The target was a DUF6673 domain-containing protein.

Target sequence: MQINGVTLNFSFFDPDFEEGKKAYLKELEEISKLGDTGTEPDAIRQQCDTVKHLFDVTFGEGTGEKVCGTGHDHLLCLEAYEALLNEQIRQCERYRAVKERLGMKGTE

Starting antibody Fv, numbered sequentially along each chain: VH: QVQLVQSGAEVKKPGSSVKVSCKASGYDSPLGWINWVRQAPGQGLEYLGIIFLQTGNPNYNEKFKGRVTITADKSTSTAYMELSSLRSEDTAVYYCAREVVLGFGTRKGFDVWGQGTMVTVSS VL: DVVMTQSPLSLPVTLGQPASISCRSSQSLVSSSGKNYLYWFQQRPGQSPRRLIYQGSNLDSGVPDRFSGSGSGTDFTLKISRVEAEDVGVYYCMQDYQQPVTFGQGTKLEIK

Computed backbone of the complex, before any changes:
């Protein structure tokens, strides 16, 4: 996939992505525990740094800055986060659909 | 669409344990939390705890800490709630309920509920 | 724990008339960005609860527009503009702003 011109190996059902997948899901769990921190500048910076950290643990250190830039552009960071979540959702639906068409039942 | 299917009704004696299962099918969210709620006959809703299905990391209502154990088997997309040291006041319908949480204040509450599991505790 | 108090606990209503249910929390449920972590559920007889309203006032998909939610902070209201026979059941408010999640006592809506 690509986000802001950055090519990312986000392959949720590829065993070679297993370490990235585990780090991604662990970080999503931590993000889900975050309350509403508001829209003050410090809250925006924290949210942006959180998104950059998600990319770093998933794809490697420095990826968050490549995708989101070196600053704290809230729109850019939130769009990158949304794009990543939507890609996971898309891959999960594609996987489920193809297994159903092939008559495969089992673990997800 | 996500469906939550729970295990069947149980009759238990005081002092024993019960384990209720909740199988999620059609899972389509990256942030899948399974919550457990119970309802005694003719009474309101009472929260037990939560688990993130994909990591198996639980959190409990302090009222039930030490008696409730919530676990997950991500290979079968199934959450489990075990309540130990059962008493007659634990007689209730036990529900599982999903919440999708995307972070940054996006909690929308429990959007999908299981059908409920009646647990009867009697001598 | 956040205490959720519903009023009334029993609500007999004539078919086609409006109904109103109050929910009051012991602590504010509004965040610094103005979101209210208050939810409304309907439980029809013999059924599981069903989400009606999320975050104070947002109508869930597939819920009739005769249902509405309002209020902020500590005082919230669920309204049904014209009660229908299918609306019979128990209505619960819920908060998930602070752990543990807590529910109101429920309001039993009946057709008189």
């Amino acid at each position: 996939m690509q986000i802001n011109g950055v090519t990312l190996n986000f392959s949720f059902f590829d065993p070679d992505f297993e370490e990235g997948k585990k780090a991604y899901l662990k970080e999503l769990e931590e993000i889900s525990k975050l309350g509403d921190t508001g829209t003050e500048p410090d809250a925006i910076r924290q949210q942006c740094d959180t998104v950059k950290h998600l990319f770093d643990v998933t794809f490697g250190e420095g990826t968050g800055e490549k995708v989101c830039g070196t600053g704290h552009d809230h729109l850019l960071c939130l769009e990158a986060y949304e794009a990543l979540l939507n890609e996971q959702i898309r891959q999960c639906e594609r996987y489920r659909a193809v297994k159903e068409r092939l008559g495969m039942k089992g673990t997800e | 669409q996500v469906q939550l299917v729970q295990s069947g009704a149980e009759v238990k004696k005081p002092g024993s344990s019960v384990k209720v299962s909740c199988k999620a099918s059609g899972y389509d969210s990256p942030l899948g939390w399974i919550n457990w709620v119970r309802q005694a006959p003719g009474q309101g809703l009472e929260y037990l705890g939560i688990i993130f299905l994909q990591t198996g990391n639980p959190n409990y209502n302090e009222k039930f800490k030490g008696r409730v154990t919530i676990t997950a088997d991500k290979s079968t997309s199934t959450a489990y709630m075990e309540l130990s040291s059962l008493r007659s006041e634990d007689t209730a319908v036990y529900y599982c309920a999903r919440e999708v949480v995307l972070g940054f204040g996006t909690r929308k509450g429990f959007d999908v509920w299981g059908q409920g599991t009646m647990v009867t505790v009697s001598s | 724990d956040v205490v959720m108090t519903q009023s009334p606990l029993s609500l007999p209503v004539t078919l086609g008339q409006p109904a109103s249910i109050s929910c009051r929390s012991s602590q504010s449920l509004v965040s610094s960005s103005g979101k209210n972590y208050l939810y409304w559920f309907q439980q029809r007889p013999g059924q599981s609860p069903r989400r009606l309203i999320y975050q104070g006032s947002n109508l869930d998909s597939g819920v009739p527009d005769r249902f509405s939610g309002s209020g902020s902070g500590t005082d919230f209201t669920l309204k049904i503009s014209r009660v229908e026979a299918e609306d019979v059941g128990v209505y619960y408010c819920m908060q998930d702003y602070q752990q543990p999640v807590t529910f109101g006592q429920g309001t039993k809506l009946e057709i008189k």

All structures and binding effects here were computed, not measured.

The first variant swapped heavy Thr55 to Asn in CDR-H2, heavy Leu102 to Met in CDR-H3 and light Tyr37 to Arg in CDR-L1. It was predicted to bind far less tightly than the starting design, which remained the incumbent. Heavy Thr55 had rested against target Leu25 and hydrogen-bonded to target Glu29, while the heavy Leu102 backbone had bonded to target Tyr81. The variant could not be placed reliably on the target, so there were no new contacts to explain the drop.

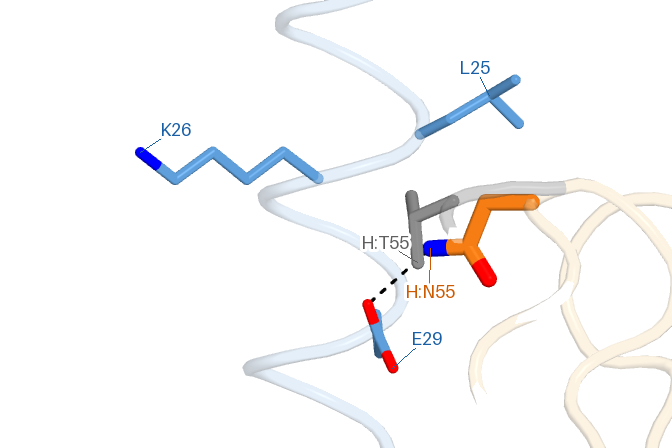
Heavy Thr55 to Asn near target Leu25, Lys26 and Glu29, with the old side chain gray, the new orange and target residues blue. Here and below, any dashes link polar atoms that lie close in one sampled model; the description keeps to bonds found in a majority of the models.

The next variant combined heavy Leu31 to Ser in CDR-H1, heavy Arg107 to Thr in CDR-H3 and light Tyr37 to Asn. Its computed binding was judged worse. Heavy Leu31 had packed against target Leu28, whereas none of the new residues held a steady contact. Light Ser31 also let go of target Asp36, although light Ser32 picked it up. Lost hydrophobic packing may have contributed.

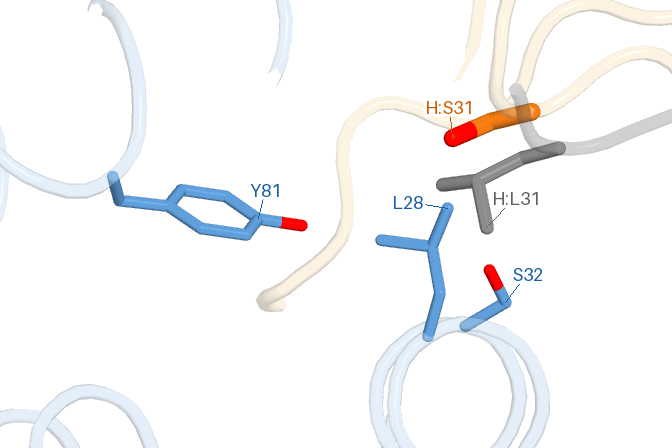
Heavy Leu31 to Ser near target Leu28, Ser32 and Tyr81.

Swapping heavy Pro30 to Met, Asn57 to His and Gly105 to Gln, one in each heavy CDR, gave a weaker predicted binder. The proline had lain against target Leu85, Gln88 and Ile89, while methionine reached only target Cys92. Heavy His57 kept the hydrogen bond to target Glu29, and heavy Gln105 gained a backbone bond to target Asp36 as light Ser31 lost its hold there. A compact ring perhaps suited the helical surface better than a flexible chain.

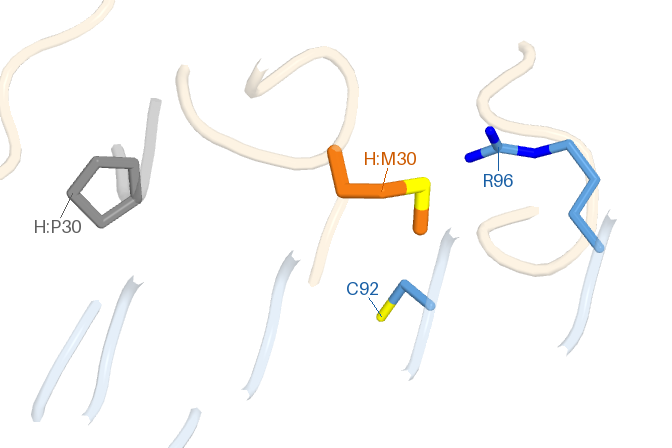
Heavy Pro30 to Met near target Cys92 and Arg96, with the old binder overlaid on the new pose.

With heavy Asp28 to Pro in CDR-H1, plus heavy Val100 to Ile and Val101 to Ser in CDR-H3, the antibody was predicted to bind more tightly. Heavy Val101 had simply leaned on target Ser32; serine kept that contact and added a hydrogen bond to its backbone. Heavy Leu31 also gained target Leu85, while heavy Pro28 and Ile100 made no lasting contact. The new bond was a plausible cause, though not isolated. All three swaps entered the incumbent.

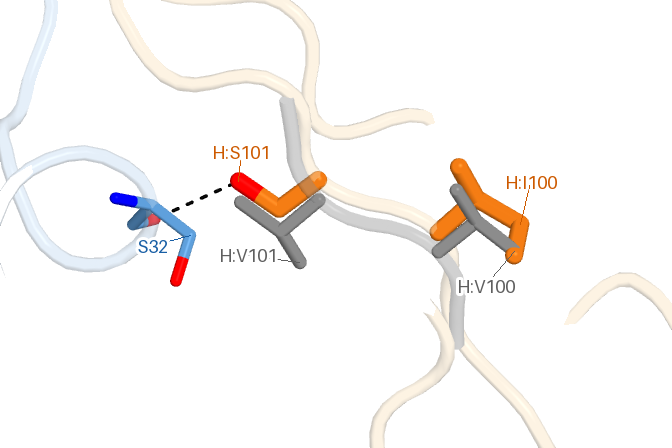
Heavy Val101 to Ser and Val100 to Ile near target Ser32.

Heavy Tyr27 to Ala and Pro30 to Val, both in CDR-H1, came with heavy Thr55 to Ser. Modelled binding was judged far worse than the incumbent's. Alanine touched target Glu93 instead of Arg96, and valine missed target Ile89. Serine kept the hydrogen bond to target Glu29 but, lacking threonine's methyl group, stopped packing against it and target Leu25. Together, the swaps probably loosened the fit against the helices.

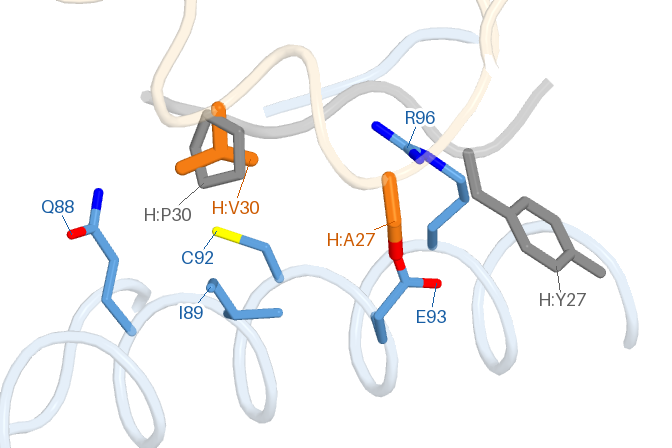
Heavy Pro30 to Val and Tyr27 to Ala near target Gln88, Ile89, Cys92, Glu93 and Arg96.

Heavy Leu102 to Gln, alone, made a stronger predicted binder and was carried forward. Both residues bonded to target Tyr81 through their backbone. Nearby, heavy Phe104 gained a backbone-to-backbone bond with target Ile31, while heavy Leu31 lost target Leu28 and Leu85. The gain belonged to this swap, but its route seemed indirect: the polar side chain may have let CDR-H3 settle more favorably.

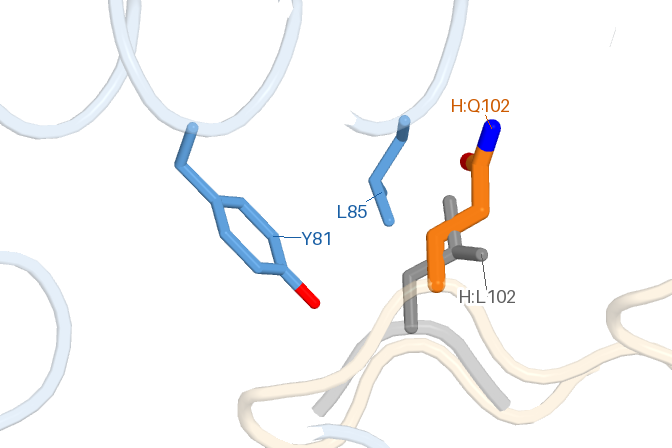
Heavy Leu102 to Gln near target Tyr81 and Leu85.

A variant carrying heavy Gly103 to Ala and Arg107 to Asp in CDR-H3, with light Tyr37 to Lys, was expected to bind far less tightly. Light Tyr37's packing against target Asp36 vanished, as did heavy Arg107's glancing contacts. The backbone bonds from heavy Gln102 to target Tyr81 and heavy Phe104 to target Ile31 also went, despite gains elsewhere. Replacing the flexible glycine or reversing the charge could have distorted the loop.

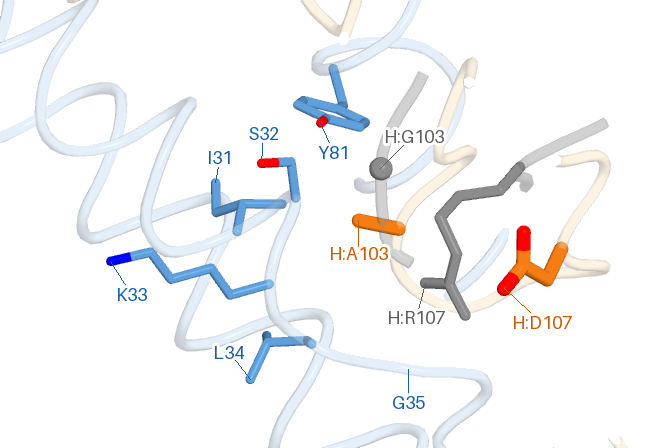
Heavy Gly103 to Ala and Arg107 to Asp near target Ile31 through Gly35 and Tyr81.

Heavy Tyr27 to Trp, heavy Gly103 to His and light Ser32 to Asn in CDR-L1 were tried together, and computed binding came out far worse. Histidine bonded to target Tyr81 and packed against it and target Leu85, but neighboring heavy Ser101 and Gln102 lost their hydrogen bonds, suggesting that its bulk displaced them. Tryptophan gave up tyrosine's contact with target Arg96, and asparagine lost serine's bond to the target Gly38 backbone.

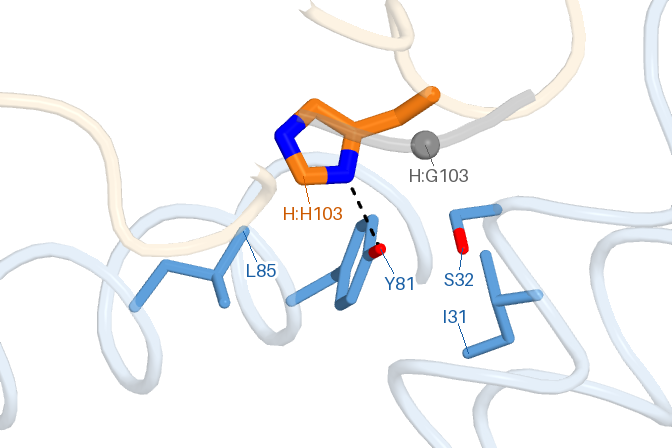
Heavy Gly103 to His near target Ile31, Ser32, Tyr81 and Leu85.

The variant with light Ser32 to Lys, Ser33 to Gly and Lys35 to Arg, all in CDR-L1, was a stronger predicted binder and became the incumbent. Where light Lys35 had only grazed target Asp36, arginine packed against it and formed a salt bridge. Light Gly33 replaced serine's bond to that aspartate with one between backbones, and light Ser31 gained a bond to its backbone too. Light Lys32 lay against target Thr37, giving up the bond to target Gly38. The closer grip on the acidic loop probably helped, with credit going to the set.

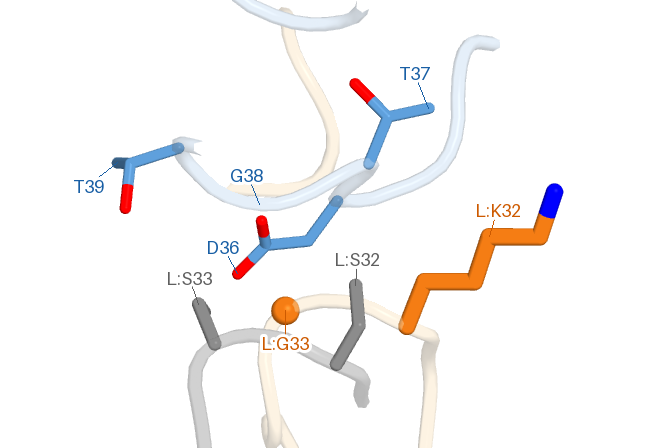
Light Ser32 to Lys and Ser33 to Gly near target Asp36 through Thr39.

Heavy Gln102 to Asp, with the reversions light Lys32 to Ser and Arg35 to Lys, was predicted to bind far less tightly. Light Lys35 retained the salt bridge, and light Ser32 traded target Thr37 for a bond to the target Asp36 backbone. Heavy Asp102 still bonded to target Tyr81, but heavy Phe104 lost its bond to target Ile31, and heavy Gly26 its bond to target Arg96. A negative charge may have unsettled CDR-H3, though the reversions could also have mattered.

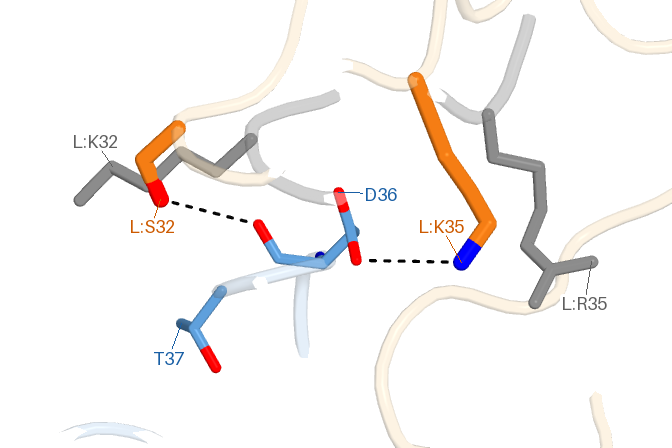
Light Lys32 to Ser and Arg35 to Lys near target Asp36 and Thr37.

Within CDR-H3, heavy Ser101 to Lys, Gly103 to Ser and Gly105 to Leu were weighed against the incumbent, and predicted binding was far worse. Lysine still touched target Ser32 but made no bond to its backbone, and heavy Ser103 found no stable partner. Heavy positions 104, 105 and 107 all lost bonds to the backbone of target Ile31 or Leu34. Larger side chains apparently prevented the close approach those bonds required.

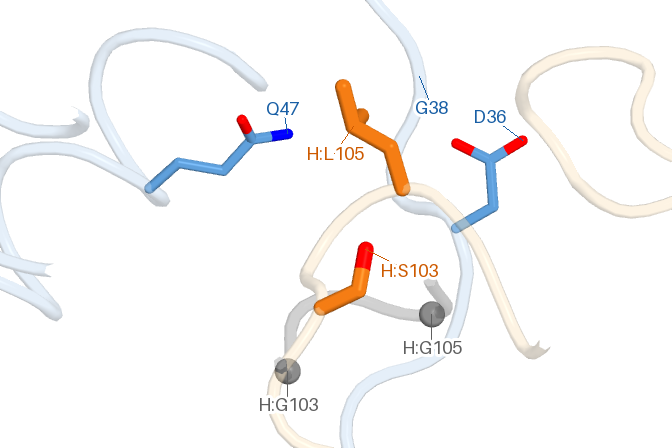
Heavy Gly105 to Leu and Gly103 to Ser near target Asp36, Gly38 and Gln47, with the old binder overlaid on the new pose.

Reverting heavy Gln102 to Leu, light Lys32 to Ser and light Gly33 to Ser gave a much weaker modelled binder. Heavy Leu102 kept its backbone bond, and light Ser33 bonded to target Asp36, but light Ser32 only brushed the target loop. Light Ser31 lost its bond to the target Asp36 backbone, and light Arg35 its packing there. Leucine had already compared poorly with glutamine, so CDR-L1's share of the loss was uncertain.

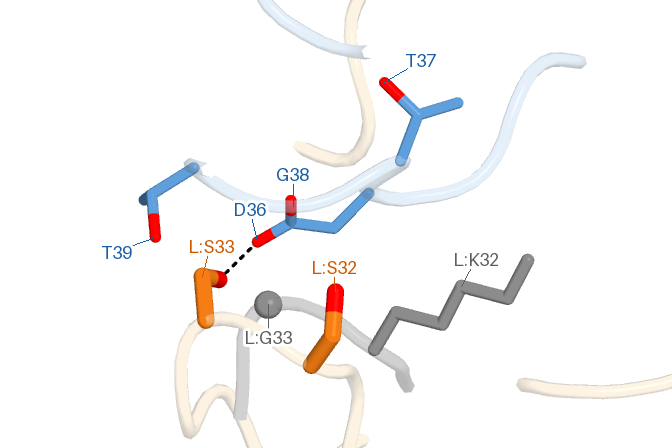
Light Gly33 to Ser and Lys32 to Ser near target Asp36 through Thr39.

The variant with only heavy Leu31 to Tyr was predicted to bind less tightly. Leucine had touched just target Leu85; tyrosine packed against target Leu28, Leu85 and Ile89 and bonded to the Leu85 backbone. Elsewhere, heavy Trp33 gained a bond to target Ser32, while heavy Arg107 lost its bond to target Leu34. The contacts did not readily explain this result, a reminder that a fuller interface need not be a better one.

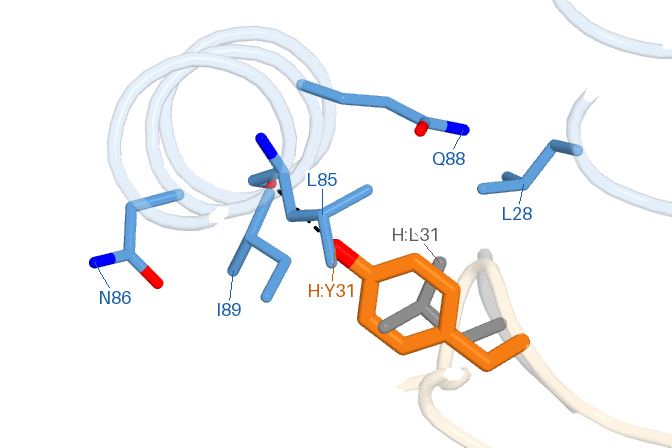
Heavy Leu31 to Tyr near target Leu28, Leu85 and Ile89.

Heavy Pro30 to Ile was joined by heavy Gln54 to Leu and Thr55 to Asn in CDR-H2. Computed binding was judged far worse. Isoleucine merely skimmed target Gln88, where proline had covered target Gln88, Ile89 and Cys92, and heavy Gly26 lost target Arg96. Both CDR-H2 residues still touched target Leu25, and asparagine kept the bond to target Glu29 without the packing. That pointed toward the proline's removal, without isolating it.

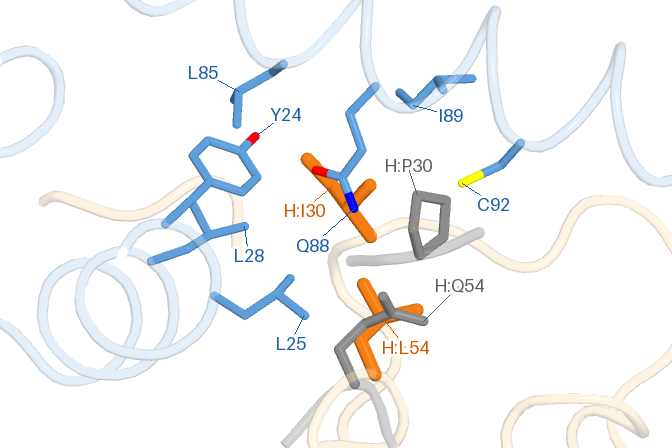
Heavy Pro30 to Ile and Gln54 to Leu near target Leu25, Gln88, Ile89 and Cys92.

Heavy Asn57 to Leu, heavy Ser101 to Thr and light Tyr37 to Gln produced a far weaker predicted binder. Each swap removed a hydrogen bond: leucine had no polar group to offer target Glu29, threonine scarcely reached target Ser32, and glutamine lost the target Asp36 backbone. New heavy framework contacts with the target's C-terminus suggested a shifted pose.

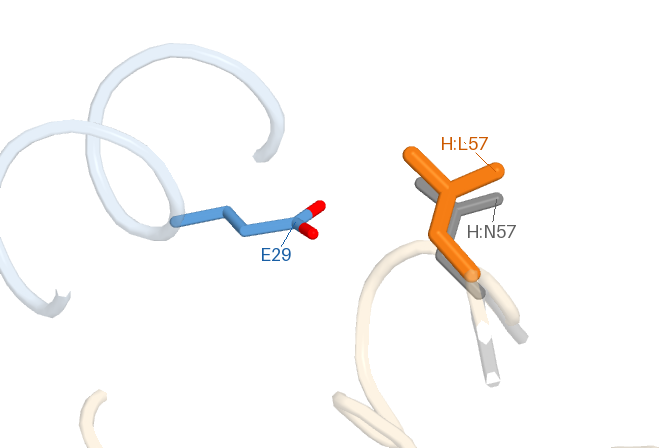
Heavy Asn57 to Leu near target Glu29.

The best design overall therefore carried heavy Asp28 to Pro, Val100 to Ile, Val101 to Ser and Leu102 to Gln, with light Ser32 to Lys, Ser33 to Gly and Lys35 to Arg. It was predicted to bind far better than the start, through a confidently modelled interface.

Final sequence: VH: QVQLVQSGAEVKKPGSSVKVSCKASGYPSPLGWINWVRQAPGQGLEYLGIIFLQTGNPNYNEKFKGRVTITADKSTSTAYMELSSLRSEDTAVYYCAREISQGFGTRKGFDVWGQGTMVTVSS VL: DVVMTQSPLSLPVTLGQPASISCRSSQSLVSKGGRNYLYWFQQRPGQSPRRLIYQGSNLDSGVPDRFSGSGSGTDFTLKISRVEAEDVGVYYCMQDYQQPVTFGQGTKLEIK

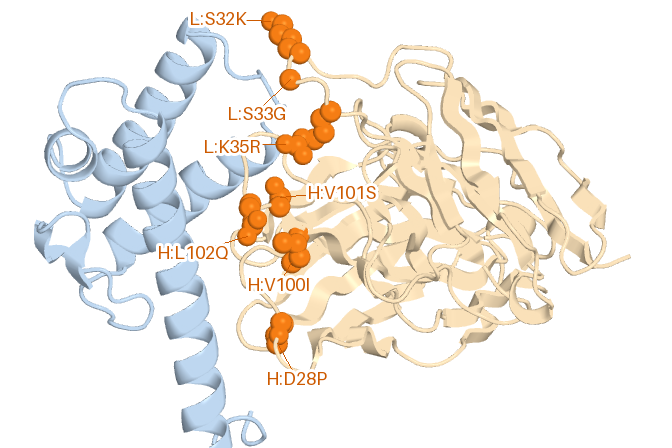
The final complex, with the target pale blue, the binder pale orange and side chains changed from the start as orange spheres.

The predictions favored a CDR-H3 able to lie against the backbone of target Ile31 through Leu34, with a small hydroxyl at heavy 101, glycines at heavy 103 and 105, and neutral, polar glutamine at heavy 102, the only gain traced to one swap. Heavy Phe104, never varied, set its ring among target Ile31, Leu34, Val51 and Tyr81. Along the helices, the preferred residues were heavy Tyr27 against target Arg96, compact heavy Pro30 and aliphatic Leu31 against target Leu85 through Cys92, and heavy Thr55 and Asn57 as hydrogen-bond partners for target Glu29. Target Asp36 and Thr37 were best served by light Ser31, Lys32, Gly33, Arg35 and Tyr37, combining backbone bonds with positive charge.

The predictions disfavored tyrosine at heavy 31 and, with less certainty because these swaps came in groups, replacing heavy Pro30, heavy Thr55 or light Tyr37, enlarging the CDR-H3 glycines at 103 and 105, or putting acidic residues at heavy 102 or 107.